Antibody variants against a bacterial DUF4286 family protein

The antibody Fv described here covers two helical stretches and the adjoining loops of a bacterial DUF4286 family protein. One stretch offers a small hydrophobic patch, while the other is rich in charged side chains and runs into a charged loop. All structures and changes in binding below come from computation, and none was measured.

Target sequence: MSSQTVIWTVGINCQTEDEDKFNAWYDDVHVPMLLQGNFVKKVTRFKLAEETYHVGTVTQACPTYLTIYEFDNQARFEAWMNSPARIEAGEDKTKTWGDKVYDVQWATRYNLTNTWNG

Starting design: VH: EVQLVESGGGLVQPGRSLRLSCTASGFNLGNHYIDWVRQAPGKGLEWVAEIRNRFHKYHTEYAESVKGRFTISRDDSKSIVYLQMNSLRTEDTALYYCTRPKLTYDSFGNEQMKFVWGKGTTVTVSS VL: DIQMTQSPSSVSASVGDRVTITCRASQSIGSFLNWYQQKPGKAPKLLIYKASNLVSGVPSRFSGSGSGTDFTLTISSLQPEDFASYFCQQMYSTRWTFGGGTKVEME

Backbone model:
């Protein structure tokens, strides 16, 4: 239990006319708020460069933005979920945007199984 | 416990100034928006001003009815938000509340946005 | 600023009556509308947020509907504690605006 790394991944779509405002807010406000309290080890944001397909039918398109939150273990993740930092960031998000600027396509947690260093 | 307590209200003559305070306890004020809302006697609610959290660099907004006369500010080290009211008019007579958002979750995990309100402080502008 | 037109300004009703209050926004606000109850000498109490979401602990006789510009608060069977003033509020804009209020009075 003690040191299994956990990531929480969030896939987000944003309307084009609000994209610059969304990214500025996410980078300058949202992530800094979420980092308070030292629960989150690392946050990384990605923008979709190319949509790929598996063999067969893809039922849902990939979101434009992916944020990966890394935690040292599940206990840190669980403490963060109920932390003032996460709640306050949610209050700011809702006060700032409501539902009108972006949507969350998914939010999923993964446990580390293996690591290979190149 | 999250609390907001307004103070500094009173009776003043038109053209004079008054400074209201909103004292916060039970939370880190620097991470929160604070809004002032007023209610004239027997009337509805009117939004007055807002100051954003430190991550928005304390950006402020004002209702047109008070713009240029009122200034919202904050001192996060004292956990106080101020409303400086200059050039007061009789139509500024009201009960003044400060408020902040409070996010809660229901048993299904859905977000519910509520607000914390103080009890208000009365400003009376009269000759 | 977004104007909120609330009607009626008052209603006389008896316990058990159905009461309907409406708000109209001067432009589309999606579903970003709150409903509040306020009793004399008290701060406003949030009843409904995002047009139709009942706040936990608020009796189920309260319901909200609407989107865009037209919104309705309904009290299905008025109780003695429901005699109060009711206000809508748009939160689409950071520059909040409220309806003028509706006073629900005992007949």
């Amino acid at each position: 239990m003690s040191s299994q790394t956990v990531i929480w991944t969030v896939g987000i779509n944003c309307q084009t006319e609000d994209e610059d405002k969304f990214n500025a807010w996410y980078d300058d406000v949202h992530v800094p708020m979420l980092l308070q309290g030292n629960f989150v080890k690392k946050v990384t944001r990605f923008k979709l460069a190319e949509e790929t397909y598996h063999v067969g039918t893809v039922t849902q398109a990939c979101p434009t933005y992916l944020t990966i939150y890394e935690f040292d273990n599940q206990a840190r993740f669980e403490a963060w979920m109920n932390s003032p930092a996460r709640i306050e960031a949610g209050e700011d998000k809702t006060k700032t945007w409501g539902d009108k600027v972006y949507d969350v396509q998914w939010a999923t947690r993964y446990n580390l199984t293996n690591t290979w260093n190149g | 416990e999250v609390q907001l307590v307004e103070s500094g209200g009173g009776l003043v003559q038109p053209g004079r100034s008054l400074r209201l305070s909103c004292t916060a306890s039970g939370f880190n004020l620097g991470n929160h928006y604070i809004d002032w809302v007023r209610q004239a006697p027997g009337k509805g609610l009117e939004w007055v001003a807002e100051i954003r959290n430190r991550f928005h660099k304390y950006h402020t907004e004002y209702a047109e009815s008070v713009k240029g006369r009122f200034t919202i500010s904050r001192d996060d080290s004292k956990s106080i938000v101020y409303l400086q009211m200059n050039s007061l008019r009789t139509e500024d007579t009201a009960l003044y509340y400060c408020t902040r958002p409070k996010l809660t979750y229901d048993s299904f995990g859905n977000e519910q946005m509520k607000f914390v309100w103080g009890k208000g402080t009365t400003v009376t502008v009269s000759s | 600023d977004i104007q909120m037109t609330q009607s009626p300004s008052s209603v006389s009703a008896s316990v058990g009556d159905r009461v309907t209050i409406t708000c109209r926004a001067s432009q589309s606000i999606g579903s970003f509308l709150n409903w509040y109850q306020q009793k004399p000498g008290k701060a406003p109490k949030l009843l409904i947020y995002k047009a139709s979401n009942l706040v936990s602990g608020v009796p189920s006789r309260f319901s909200g509907s609407g989107s865009g510009t037209d919104f309705t608060l309904t009290i299905s069977s008025l109780q003695p504690e429901d005699f109060a003033s009711y206000f809508c509020q748009q939160m689409y804009s950071t520059r909040w605006t409220f309806g003028g209020g509706t006073k629900v009075e005992m007949e």

Numbering is sequential along each chain rather than following an antibody scheme. Binder residues are marked heavy or light, and unmarked residues belong to the target. At the start, CDR-H2 lies over V29, P32 and M33, CDR-H1 meets E88, and CDR-H3 crosses E91. Heavy D35 and heavy E50 form salt bridges with K95, and the light chain covers the loop around D99. Each trial is compared with the baseline, the best design so far.

Trial 1 makes the substitution light F32R in CDR-L1, where the phenylalanine rests against G98, D99 and K100. Predicted binding is improved, and the variant becomes the baseline. The arginine still lies against G98 and D99 and adds a salt bridge to D99, suggesting that a charged side chain suits this polar loop better than an aromatic ring.

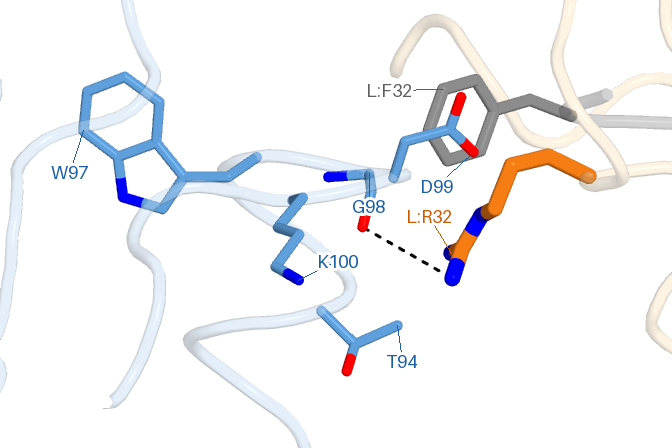
Light F32R near G98, D99 and K100, with the old side chain in gray, the new one in orange and target residues in blue. These views use one predicted model apiece and draw its polar contacts as dashes; a bond that most other predictions lack is treated as absent in the text.

Trial 2, heavy N53V, replaces a CDR-H2 asparagine that hydrogen-bonds to D92. The variant is expected to be a far weaker binder and is dropped. It cannot be placed reliably on the target, so its contacts are unknown. Valine's side chain cannot donate a hydrogen bond, and its branching may also disturb the loop.

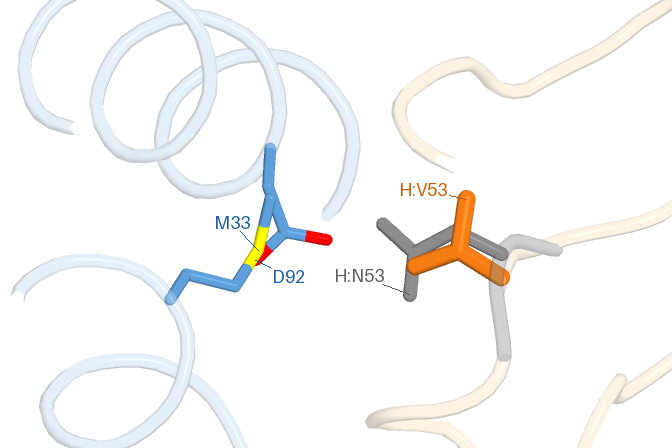
Heavy N53V laid onto the earlier design's pose, beside M33 and D92.

In trial 3, heavy L103R alters a CDR-H3 leucine that sits against G90 and E91 and makes a backbone hydrogen bond to E91. Predicted binding is greatly reduced, so the leucine stays. No dependable bound arrangement emerges. Glycine leaves a flat spot on a helix, which a compact hydrophobic group probably covers better than a long charged one, even with a glutamate next door.

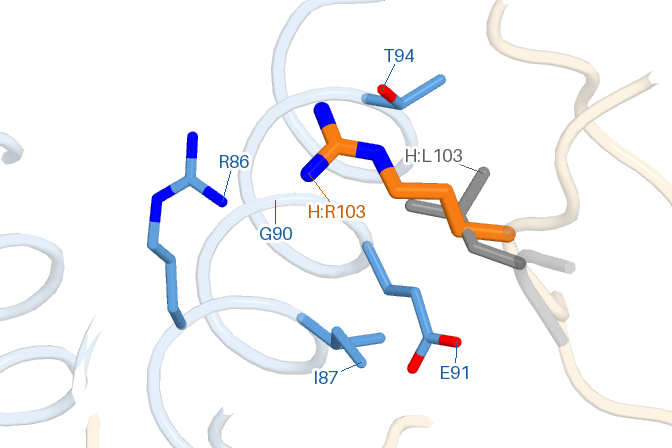
Heavy L103R with R86, I87, G90, E91 and T94.

Trial 4 tests heavy N31D in CDR-H1. The asparagine hydrogen-bonds to Q36 and E88 and also leans on E88. This substitution is expected to reduce affinity sharply and is not kept. Aspartate still touches E88, but the hydrogen bonds are gone. Since the two side chains are nearly the same shape, the likely cause is the exchange of a donor for a negative charge beside a glutamate.

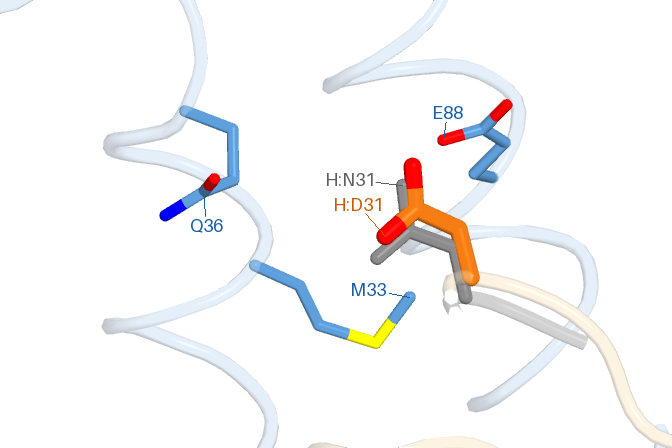
Heavy N31D beside M33, Q36 and E88.

Trial 5 combines heavy H32R + heavy K102V. The CDR-H1 histidine rests on E88 and hydrogen-bonds to it, while the CDR-H3 lysine only grazes E91. The pair underperforms in silico, and the baseline stands. The arginine forms salt bridges with E88 and E91, and the valine remains at the fringe of E91. Attractive new contacts thus do not guarantee a gain, though this trial cannot say which substitution is responsible.

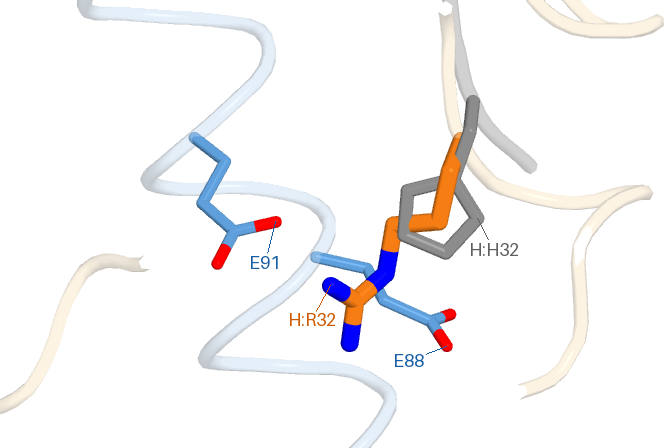
Heavy H32R with E88 and E91.

Trial 6 makes heavy K102T alone, at the lysine that skims E91. The variant is inferior by the score and is set aside. Threonine has the same marginal contact, so direct contacts do not explain the result. A positive charge may help at a distance from this acidic stretch of helix, and its removal could also have contributed in trial 5.

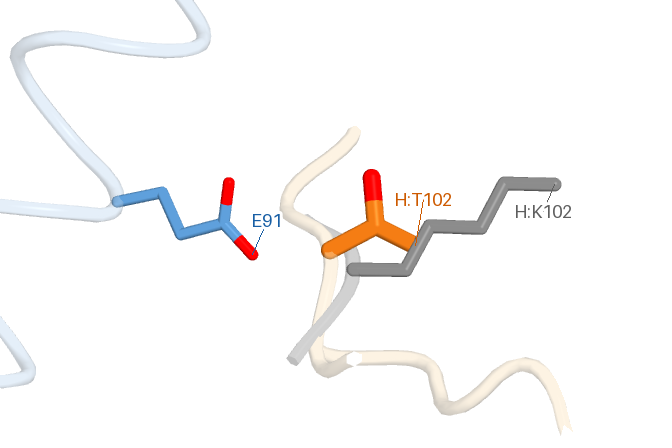
Heavy K102T near E91.

Trial 7, heavy R52I, changes a CDR-H2 arginine that has no persistent contact with the target. Predicted binding is severely reduced, and the arginine is retained. Isoleucine does not engage the target either, but contacts disappear elsewhere: heavy Y33 loses its hydrogen bond to T96, heavy D35 its salt bridge to K95, and light W96 its packing against K95. The position appears to support the residues that receive K95.

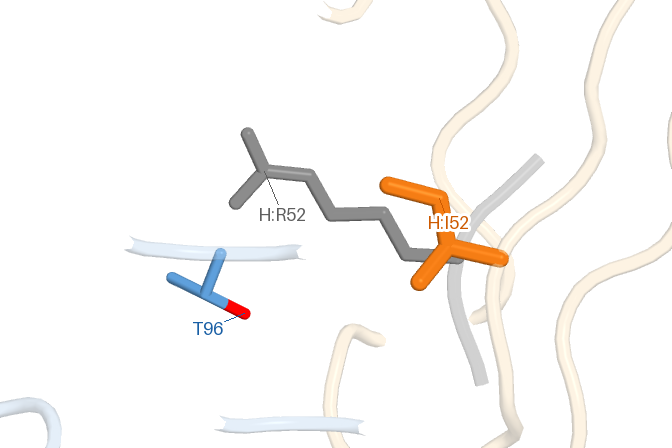
Heavy R52I with T96.

Trial 8 pairs heavy P101R + heavy M113S in CDR-H3, where the proline lies against K95 and the methionine against T94. The variant underperforms by a wide margin in silico, and neither substitution is carried forward. The arginine only brushes E91, T94 and K95, and the serine makes no lasting contact. Lost packing and a positive charge near K95 are both plausible causes, and this trial does not separate them.

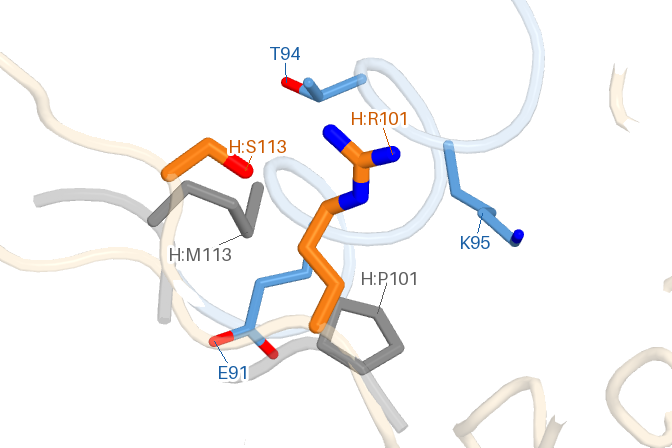
Heavy P101R + heavy M113S with E91, T94 and K95.

Trial 9 is light R32H, replacing the arginine that covers G98 and D99 and pairs with the charge of D99. It is expected to reduce affinity, leaving the baseline as it is. Histidine touches D99 and hydrogen-bonds to it, but the salt bridge and the G98 contact are lost. A mostly neutral ring seems a poorer match for this loop than arginine.

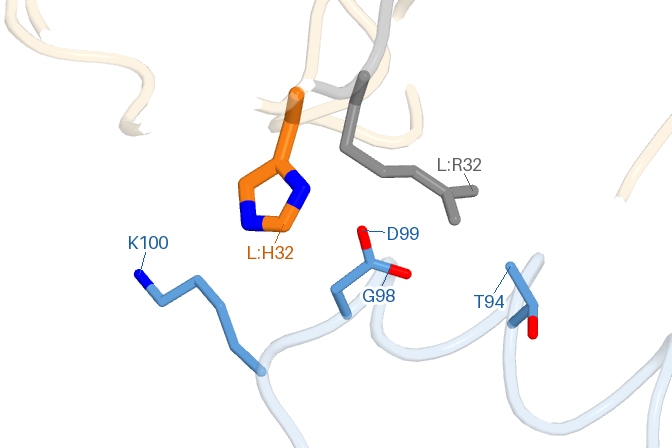
Light R32H beside G98, D99 and K100.

Trial 10 makes heavy Y33F + light R32D. The CDR-H1 tyrosine lies along K95 and hydrogen-bonds to T96, and the arginine has its G98 contact and D99 salt bridge. The pair outperforms the baseline in silico, and both substitutions are carried forward. Phenylalanine keeps the K95 packing without the hydrogen bond, while aspartate puts a negative charge close to D99. These contacts do not account for the gain, and neither substitution can be credited alone. They do show that a design can advance without either polar link.

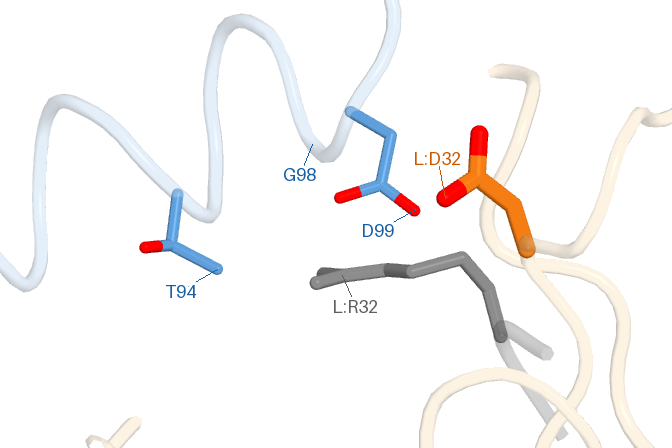
Light R32D with T94, G98 and D99.

Trial 11, heavy K102R, returns to the lysine at the edge of E91. Predicted binding is essentially unchanged, and the lysine stays. Arginine makes a similarly slight contact. Set beside the threonine and valine variants, this supports the idea that positive charge, or a long flexible side chain, is what matters here.

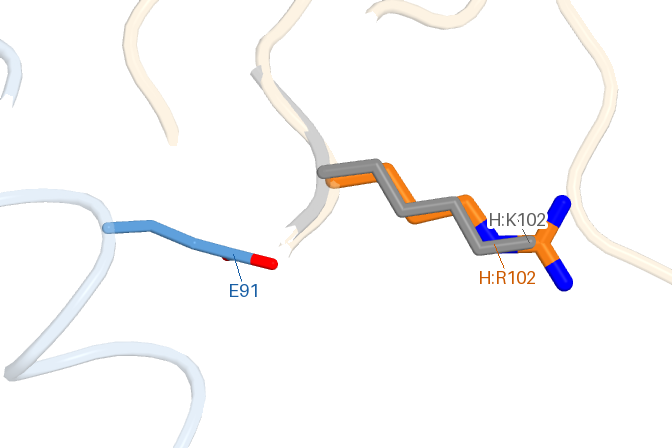
Heavy K102R near E91.

In trial 12, heavy R52K replaces an arginine that, in the current baseline, just reaches T96. The two designs are about level by the score, so the baseline holds. Lysine has no consistent target contact. Its contrast with isoleucine suggests that a long, positive side chain serves a structural role within the antibody.

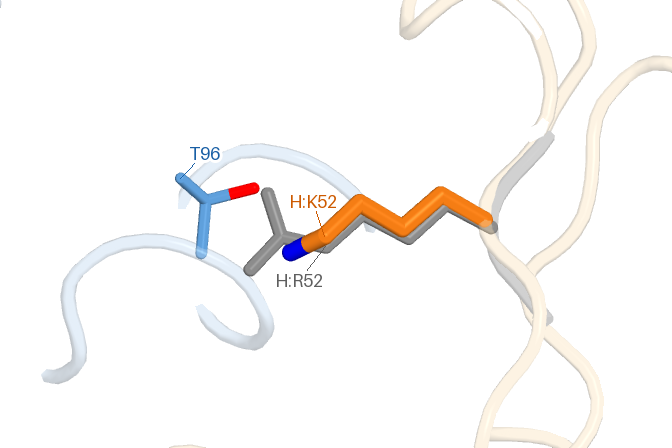
Heavy R52K with T96.

Trial 13 tests heavy F55H at the CDR-H2 phenylalanine that covers V29, P32, M33 and Q36. The variant is expected to be a weaker binder and is not adopted. Histidine retains V29 and M33 but loses P32 and Q36. The smaller, more polar ring probably buries this largely hydrophobic patch less well.

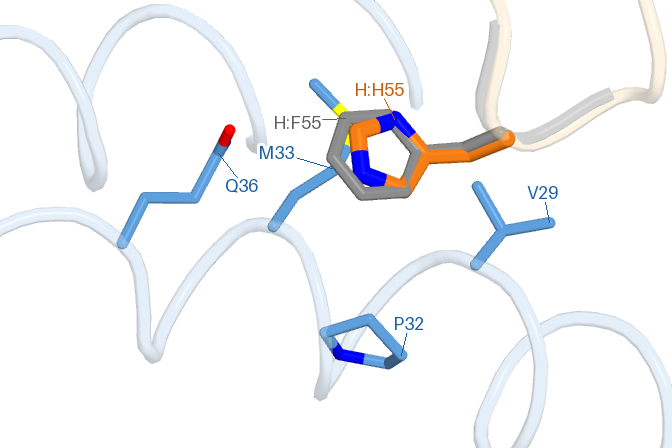
Heavy F55H with V29, P32, M33 and Q36.

Trial 14 makes heavy P101L, at the CDR-H3 proline resting on K95. The substitution is expected to enhance affinity and enters the baseline. Leucine reaches E91 and T94 as well as K95, although heavy M113 gives up its T94 contact. An uncharged, hydrophobic side chain likely fits against the carbon portions of these polar residues, which the arginine of trial 8 only brushes.

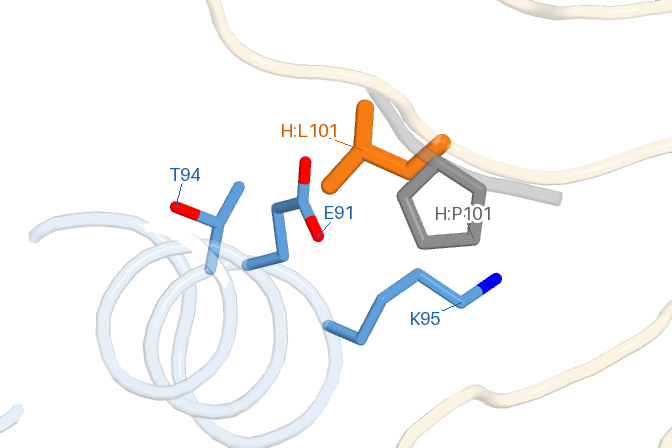
Heavy P101L with E91, T94 and K95.

Trial 15, heavy N28K, changes a CDR-H1 asparagine in glancing contact with E88. Predicted binding is about the same, and the asparagine is kept. The lysine forms no stable contact, perhaps because it sits too far out on the rim to pair with E88.

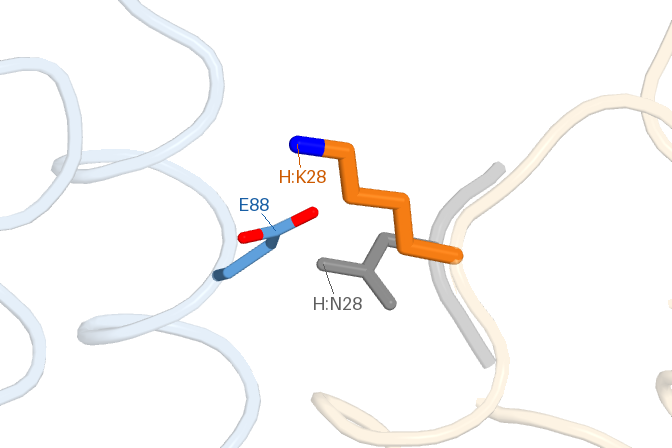
Heavy N28K with E88.

The best design overall is that of trial 14, which is far superior to the start by the score and has a confidently predicted interface. It differs from the start by heavy Y33F + heavy P101L + light F32D.

Final design: VH: EVQLVESGGGLVQPGRSLRLSCTASGFNLGNHFIDWVRQAPGKGLEWVAEIRNRFHKYHTEYAESVKGRFTISRDDSKSIVYLQMNSLRTEDTALYYCTRLKLTYDSFGNEQMKFVWGKGTTVTVSS VL: DIQMTQSPSSVSASVGDRVTITCRASQSIGSDLNWYQQKPGKAPKLLIYKASNLVSGVPSRFSGSGSGTDFTLTISSLQPEDFASYFCQQMYSTRWTFGGGTKVEME

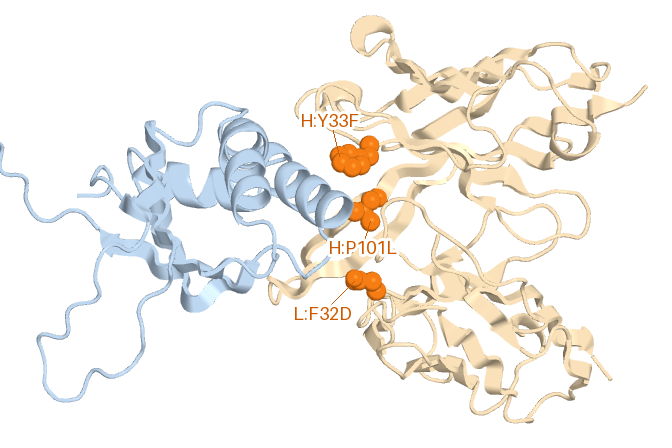
The whole final complex, with the target in pale blue, the binder in pale orange and side chains that differ from the start as orange spheres.

The predictions favor hydrogen-bond donors facing the target's acids, with asparagine at heavy 31 for Q36 and E88 and at heavy 53 for D92. They favor hydrophobic side chains against the helices: phenylalanine at heavy 55 over V29, P32 and M33, leucine at heavy 103 over G90, and leucine at heavy 101 against E91, T94 and K95. In the best model, K95 is also held by heavy F33, heavy D35 and heavy E50, E91 pairs with heavy R100, and D99 pairs with light K50, though none of these charged binder residues is varied.

Lysine or arginine is preferred at heavy 52 and heavy 102, despite little direct contact. Light 32 is less settled, since arginine outranks both rings and aspartate advances only in the company of heavy Y33F. The predictions argue against an acid at heavy 31, arginine at heavy 103, a smaller polar ring at heavy 55, and beta-branched side chains at heavy 52, 53 or 102.